Designing a minibinder against 4a-hydroxytetrahydrobiopterin dehydratase

The target is 4a-hydroxytetrahydrobiopterin dehydratase from Piscirickettsiaceae.

Target sequence: MSPKWKQRDKAGTLEARYEFASFDVLREFLDEVAEVAETVGHHPNLSFGREHVSVIIYAHEQSGLSDIDFALAQGIDGALLKVTQETAE

Starting binder sequence: MSEEEIEEMIEVVADLAQRRMLRLFRKYPGRPPEEVFEEIRRTSKEFFDLLIEAAKEKPEGENREIWFSLKDFLEAAELLVDEVVERLRR

Predicted structure:
Amino acid sequence: MSPKWKQRDKAGTLEARYEFASFDVLREFLDEVAEVAETVGHHPNLSFGREHVSVIIYAHEQSGLSDIDFALAQGIDGALLKVTQETAE
Amino acid sequence: MSEEEIEEMIEVVADLAQRRMLRLFRKYPGRPPEEVFEEIRRTSKEFFDLLIEAAKEKPEGENREIWFSLKDFLEAAELLVDEVVERLRR
């Protein structure tokens, strides 16, 4: 899980913000995040503007953050890498 | 939030819905006719308009960021696809 993620054990959340200089890359990122969420079987809450995407992952289990939450966060980091590599090519 | 920014956000949501619909049609062999794409675009706009109105109800000076549940969004898209596919089977 990249340093962008803030882990809040009491709230049971993982929170991150991704910055983008290109709106086209931002749109591709959102599509890739949706793909990751379906693959992992867990989904974040999202907010976005022209230059950012903010992400909140609520703990999947009532007992708090668990492996699936961290897997989702790692997958979203991977989505960023994928869309920035593909766009740069 | 300006009208230009709102239009851009609506386009992003509509594009996401269209891309997800293509993936959802793997569950339903057959055709994804143009009218299905048109319905998804319109429904996506309606969904985003509701989120915008909810954000406007927040107090001035509070965070008015538009948050949405990706799970709810994708579930709504699947239900729409299922409904349209059922209509096309007639």

All structures and binding effects described here are computed predictions, not experimental measurements.

The first round changes the binder with M9L and V13L in helix 1 and W67S in its strand, and the modelled interface improves. L9 keeps methionine's contact with target F48 and adds F23 and G49, while L13 still meets F48. The bulky W67 lies across the target's sheet, whereas S67 touches only target S47 and hydrogen-bonds to it. Better hydrophobic fit and a small polar partner for S47 may both help, but their effects cannot be separated. This variant becomes the reference, the design to edit and compare against.

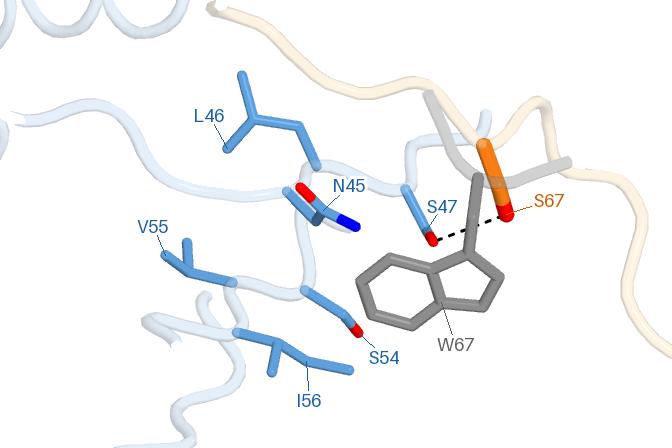
W67S is shown with target N45, L46, S47, S54, V55 and I56, with the old side chain gray, the new one orange and target residues blue. Dashes in these pictures mark polar contacts in a single prediction; the text goes by what most predictions agree on, which may be fewer bonds.

Round 2 introduces S69P in the strand, and the modelled interface is about as good as before. Serine and proline both only graze target P44 and N45, so there is little contact to gain or lose. The reference is kept.

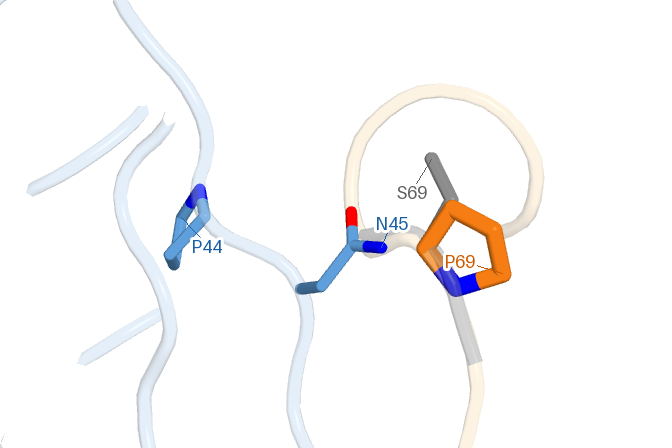
S69P is shown with target P44 and N45.

Round 3 combines R20D in helix 1, S67E in the strand and L70F in helix 3. The variant is expected to be a much weaker binder and is dropped. It cannot be placed reliably, so only the old contacts offer clues. R20 forms a salt bridge with target E38, which aspartate would repel, and S67 hydrogen-bonds to target S47. L70 nestles among target V33, A34, H43, P44 and L46, where an aromatic ring may be too large.

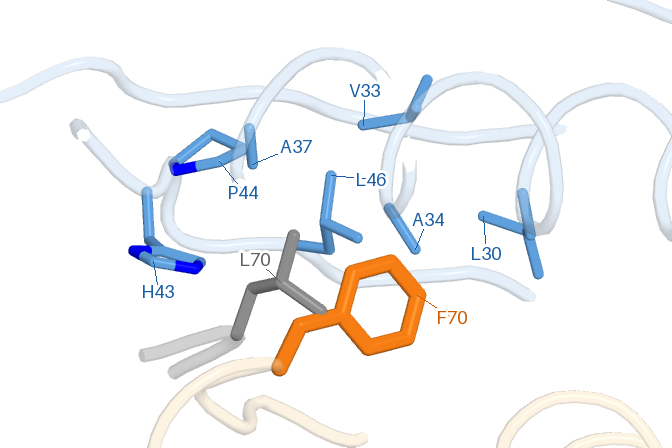
L70F is shown with target L30, V33, A34, A37, H43, P44 and L46.

With L16H in helix 1 and I66L in the strand, round 4 makes the modelled interface deteriorate sharply. No dependable binding arrangement emerges. In the reference, which stays, L16 rests against target D31, and I66 touches target F48 and pairs with its backbone. A polar ring at position 16 is the more drastic change, though neither is tested alone.

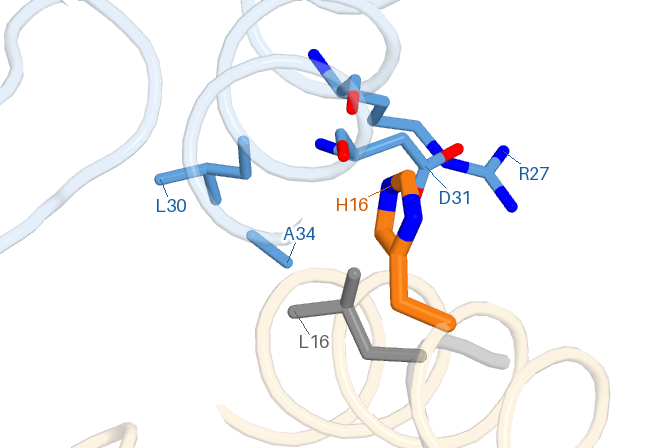
L16H, laid onto the earlier design's pose, is shown with target R27, L30, D31 and A34.

Round 5 tries F68I in the strand, leaving predicted binding essentially unchanged. Isoleucine gives up phenylalanine's side-chain contacts with target L46 and F48 but retains the backbone hydrogen bond to L46. This suggests that strand pairing matters more here than the ring. The change is not adopted.

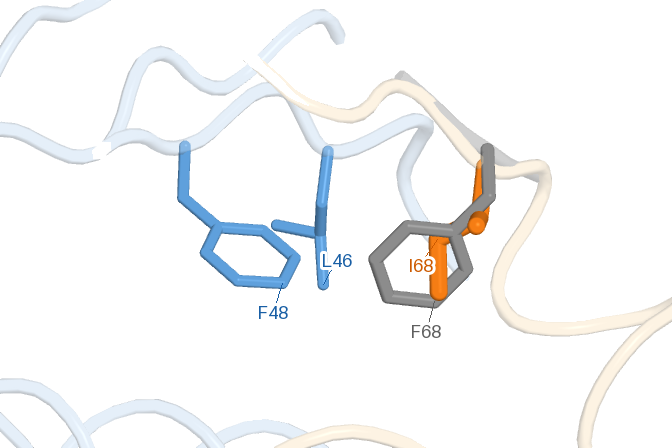
F68I is shown with target L46 and F48.

Round 6 pairs F68I with L13Y in helix 1, and the result is expected to be a far weaker binder. Its position on the target is uncertain. Binder L13 and F68 both lean on target F48 in the reference. Since F68I alone is tolerated, the likely cause is the bulky, hydroxyl-bearing tyrosine, by itself or in this combination. Both changes are discarded.

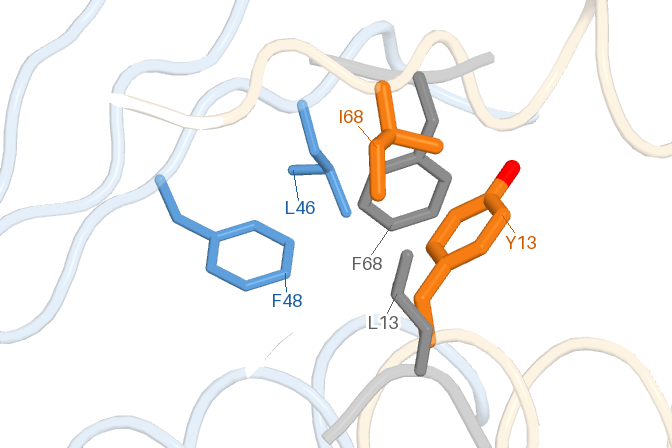
F68I and L13Y are shown with target L46 and F48.

Round 7 makes L16I in helix 1, which is expected to give a stronger binder. Leucine contacts target D31, while isoleucine also reaches the hydrophobic L30. The two side chains are isomers, so the gain probably comes from shape, with branching nearer the backbone suiting the target helix. This design becomes the reference.

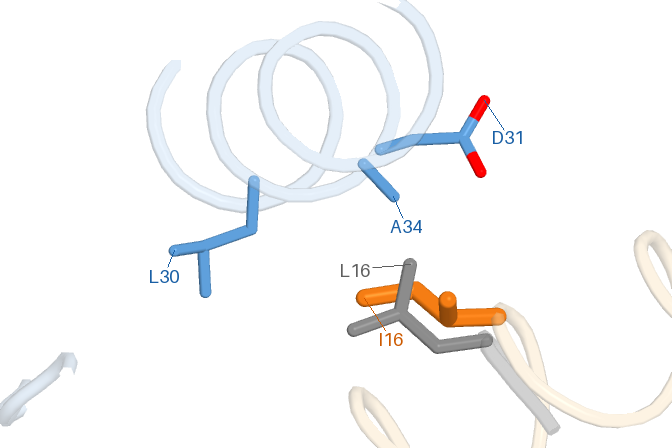
L16I is shown with target L30, D31 and A34.

In round 8, D15S and R20K in helix 1 accompany L74Q in helix 3, and the modelled interface deteriorates greatly. Position 15 trades a salt bridge with target R27 for a hydrogen bond to D31. K20 preserves arginine's bridge to target E38, but position 74 leaves E38 to hydrogen-bond with target H43. The new hydrogen bonds apparently do not repay the lost charge pair and nonpolar contact. The reference stands.

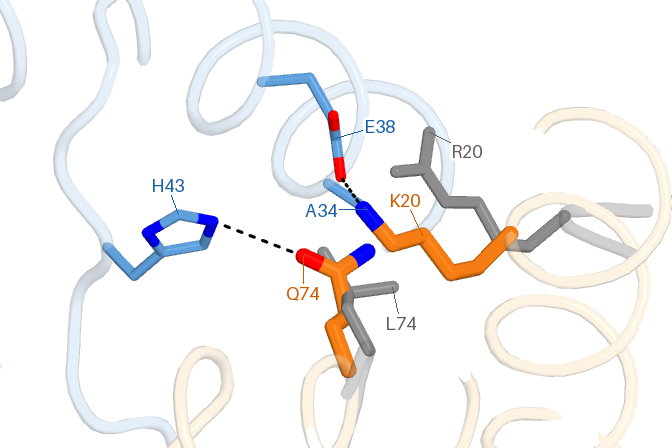
L74Q and R20K are shown with target A34, E38 and H43.

Round 9 tests E5L in helix 1, and a much weaker binder is expected. Both side chains touch target R50, but only glutamate complements its positive charge. Binder I16 and R19 also lose close contact with target D31. Electrostatics may contribute, although the contacts do not fully explain so large an effect. E5 is retained.

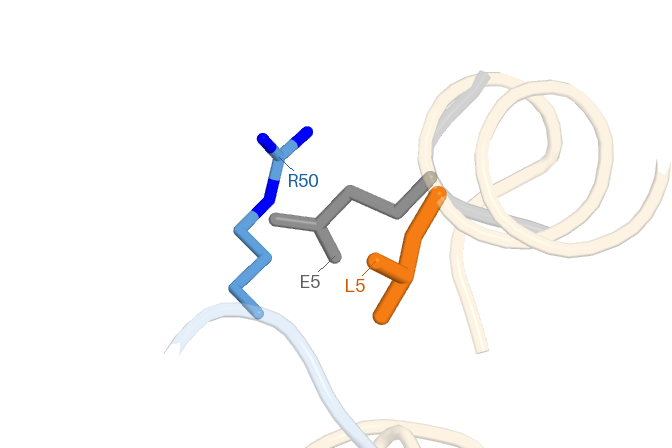
E5L is shown with target R50.

Round 10 applies S69P to the reference that now carries I16, and the modelled interface deteriorates. Position 69 again only brushes target P44 and N45, while binder I16 loses its contact with target D31. These differences do not clearly explain why a previously neutral change now carries a cost. Serine stays.

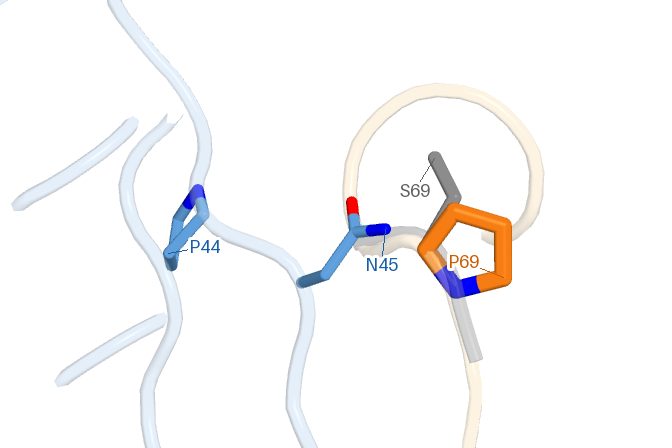
S69P is shown with target P44 and N45.

Round 11 brings E65S in the loop before the strand together with I66V, giving what is expected to be a weaker binder. V66 keeps both the side-chain contact and the backbone pairing with target F48. S65 still touches F48 but hydrogen-bonds to target S47, abandoning glutamate's contact and hydrogen bond with H52. That loss is a plausible cause, and neither change is kept.

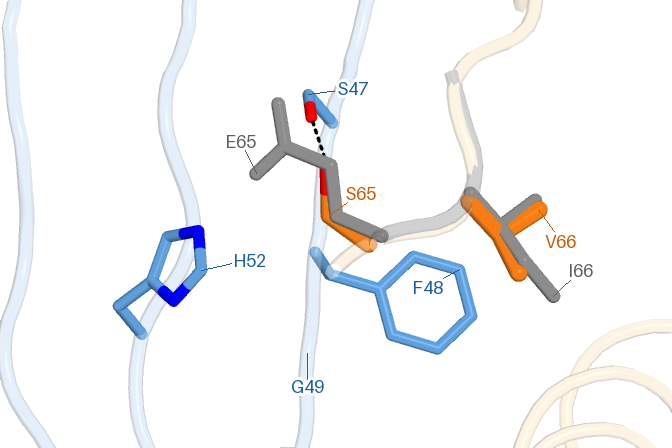
E65S and I66V are shown with target S47, F48, G49 and H52.

Round 12 combines E8S and R19E in helix 1 with F68M in the strand. The modelled interface deteriorates severely, and the binder has no trustworthy placement. The changes remove the salt bridges from binder E8 to target R50 and from binder R19 to target D31, and replace the ring beside target L46 and F48. Putting an acid opposite D31 seems especially unfavorable, but it is not tested separately. The reference remains.

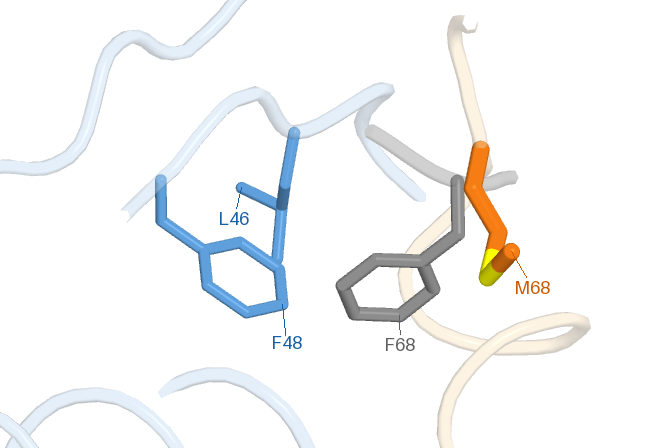
F68M is shown with target L46 and F48.

The changes in round 13 are E8D, E65P and I66L, and the variant is expected to bind more weakly. D8 maintains the bridge to target R50 and touches F23, while L66 preserves the interactions with target F48. P65 still meets target F48 and H52 but lacks glutamate's hydrogen bond to H52, which may explain the decline. The variant is set aside. Its retained pose with L66 also points toward L16H as the main problem in round 4.

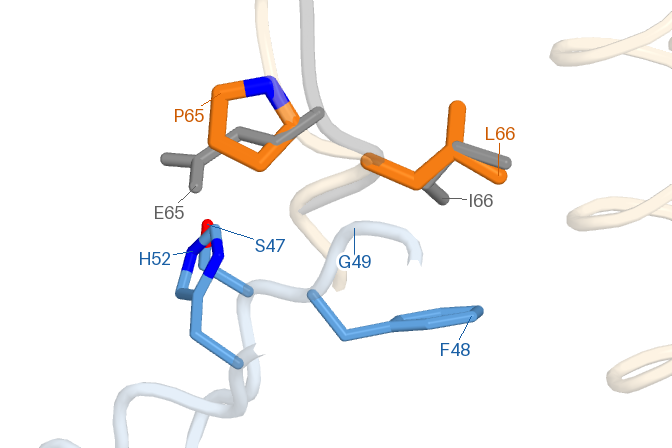
E65P and I66L are shown with target S47, F48, G49 and H52.

Round 14 joins I16V to E65K, and the modelled interface deteriorates markedly. The shorter V16 scarcely reaches target L30 and D31, suggesting that branching needs sufficient length to be useful. K65 touches target S47 in place of F48 and H52, losing the hydrogen bond. Either loss could matter, and the reference is unchanged.

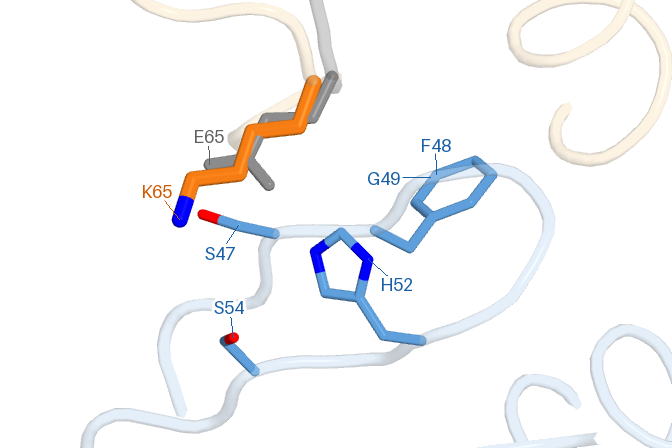
E65K is shown with target S47, F48, G49, H52 and S54.

Round 15 introduces R23K in helix 1, S69D in the strand and L70K in helix 3. This design is expected to be a far weaker binder, and its docking is unresolved. Lysine keeps the charge that R23 offers target E35, and S69 has little target contact to lose. The likeliest problem is therefore a charged K70 in the largely nonpolar site around target V33, P44 and L46. None is carried forward.

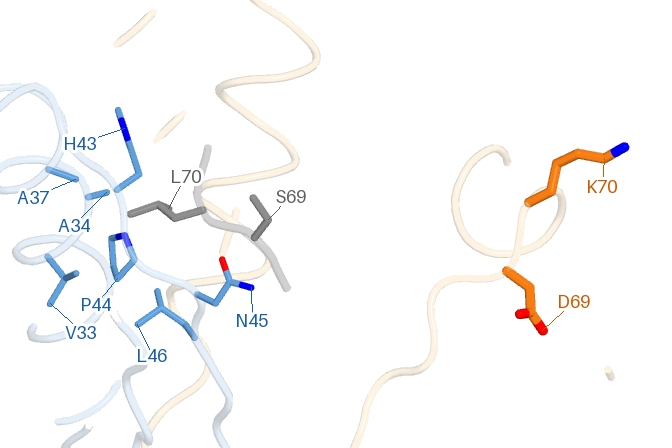
L70K and S69D, laid onto the earlier design's pose, are shown with target V33, A34, A37, H43, P44, N45 and L46.

With E8G and E65Q in round 16, the modelled interface deteriorates substantially. G8 loses the salt bridge to target R50, and glycine also tends to destabilize helices. Q65 still hydrogen-bonds to target H52 but no longer lies snugly against it or F48. That hydrogen bond is apparently insufficient to offset the losses, and the reference is kept.

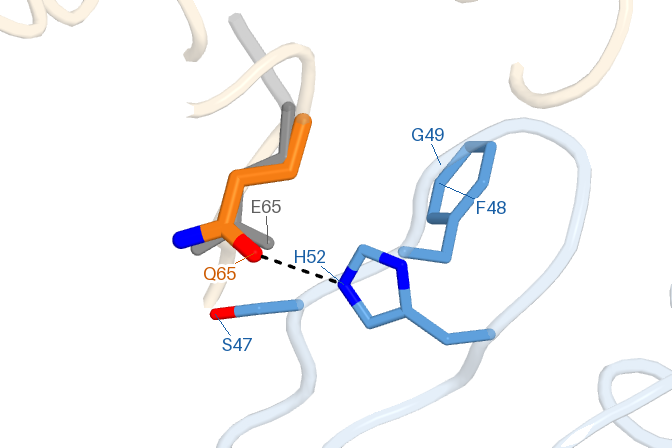
E65Q is shown with target S47, F48, G49 and H52.

Round 17 makes L51I in helix 2 and L70V in helix 3, and the variant is expected to be a stronger binder. Position 51 has no persistent target contact before or after. V70 gives up leucine's contacts with target V33 and A34 but keeps H43, P44, L46 and the backbone hydrogen bond to P44. Binder R20 switches its salt bridge from target E38 to E35 and meets A34. The smaller valine may let the helices settle better, though I51 could contribute indirectly. Both changes are adopted.

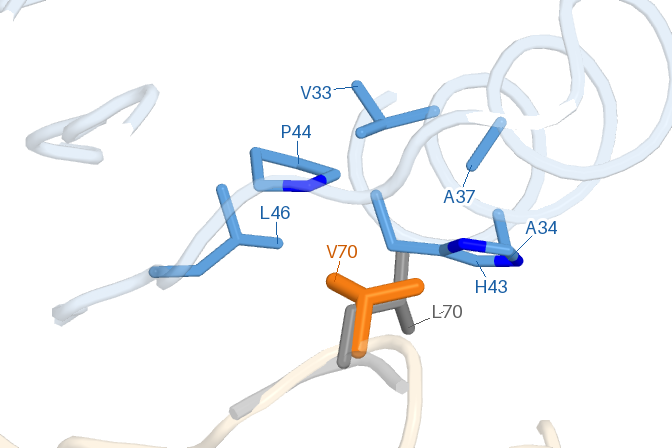
L70V is shown with target V33, A34, A37, H43, P44 and L46.

This design is the best overall, carrying M9L, V13L, L16I, L51I, W67S and L70V. Its interface is confidently predicted, and it is expected to be a much stronger binder than the starting design.

Final binder sequence: MSEEEIEELIEVLADIAQRRMLRLFRKYPGRPPEEVFEEIRRTSKEFFDLIIEAAKEKPEGENREISFSVKDFLEAAELLVDEVVERLRR

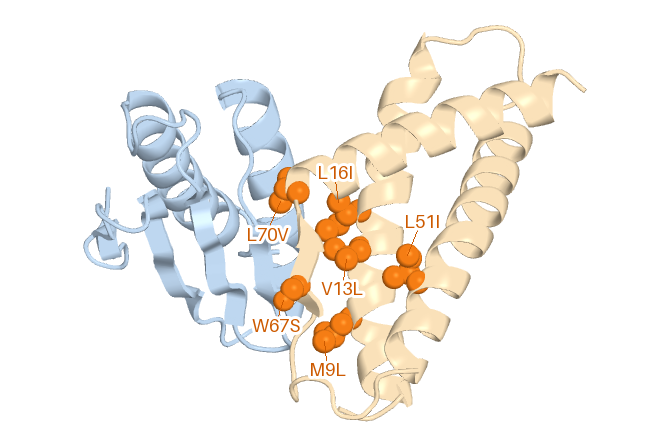
The final complex is shown with the target pale blue, the binder pale orange and the side chains that differ from the start as orange spheres.

Against this target, the predictions favor a helix and a strand working together. Aliphatic side chains at binder positions 9, 12 and 13 cover the patch formed by target F23 and F48, and isoleucine at 16 reaches target L30. The backbones of binder residues 66, 68 and 70 pair with target F48, L46 and P44. Along this stretch, the favored design has glutamate at 65 for target H52, serine at 67 for target S47 and a compact hydrophobic residue at 70.

The predictions also favor complementary charges around this core: binder E5 and E8 near target R50, D15 near target R27, and arginines at 19, 20 and 23 facing the acidic helix that bears target E28, D31 and E35. They argue against removing or reversing these charges, and against proline at 69. Large rings at 13 or 70, histidine or valine at 16, lysine at 70 and glutamine at 74 also appear best avoided, although each is tested only alongside other changes.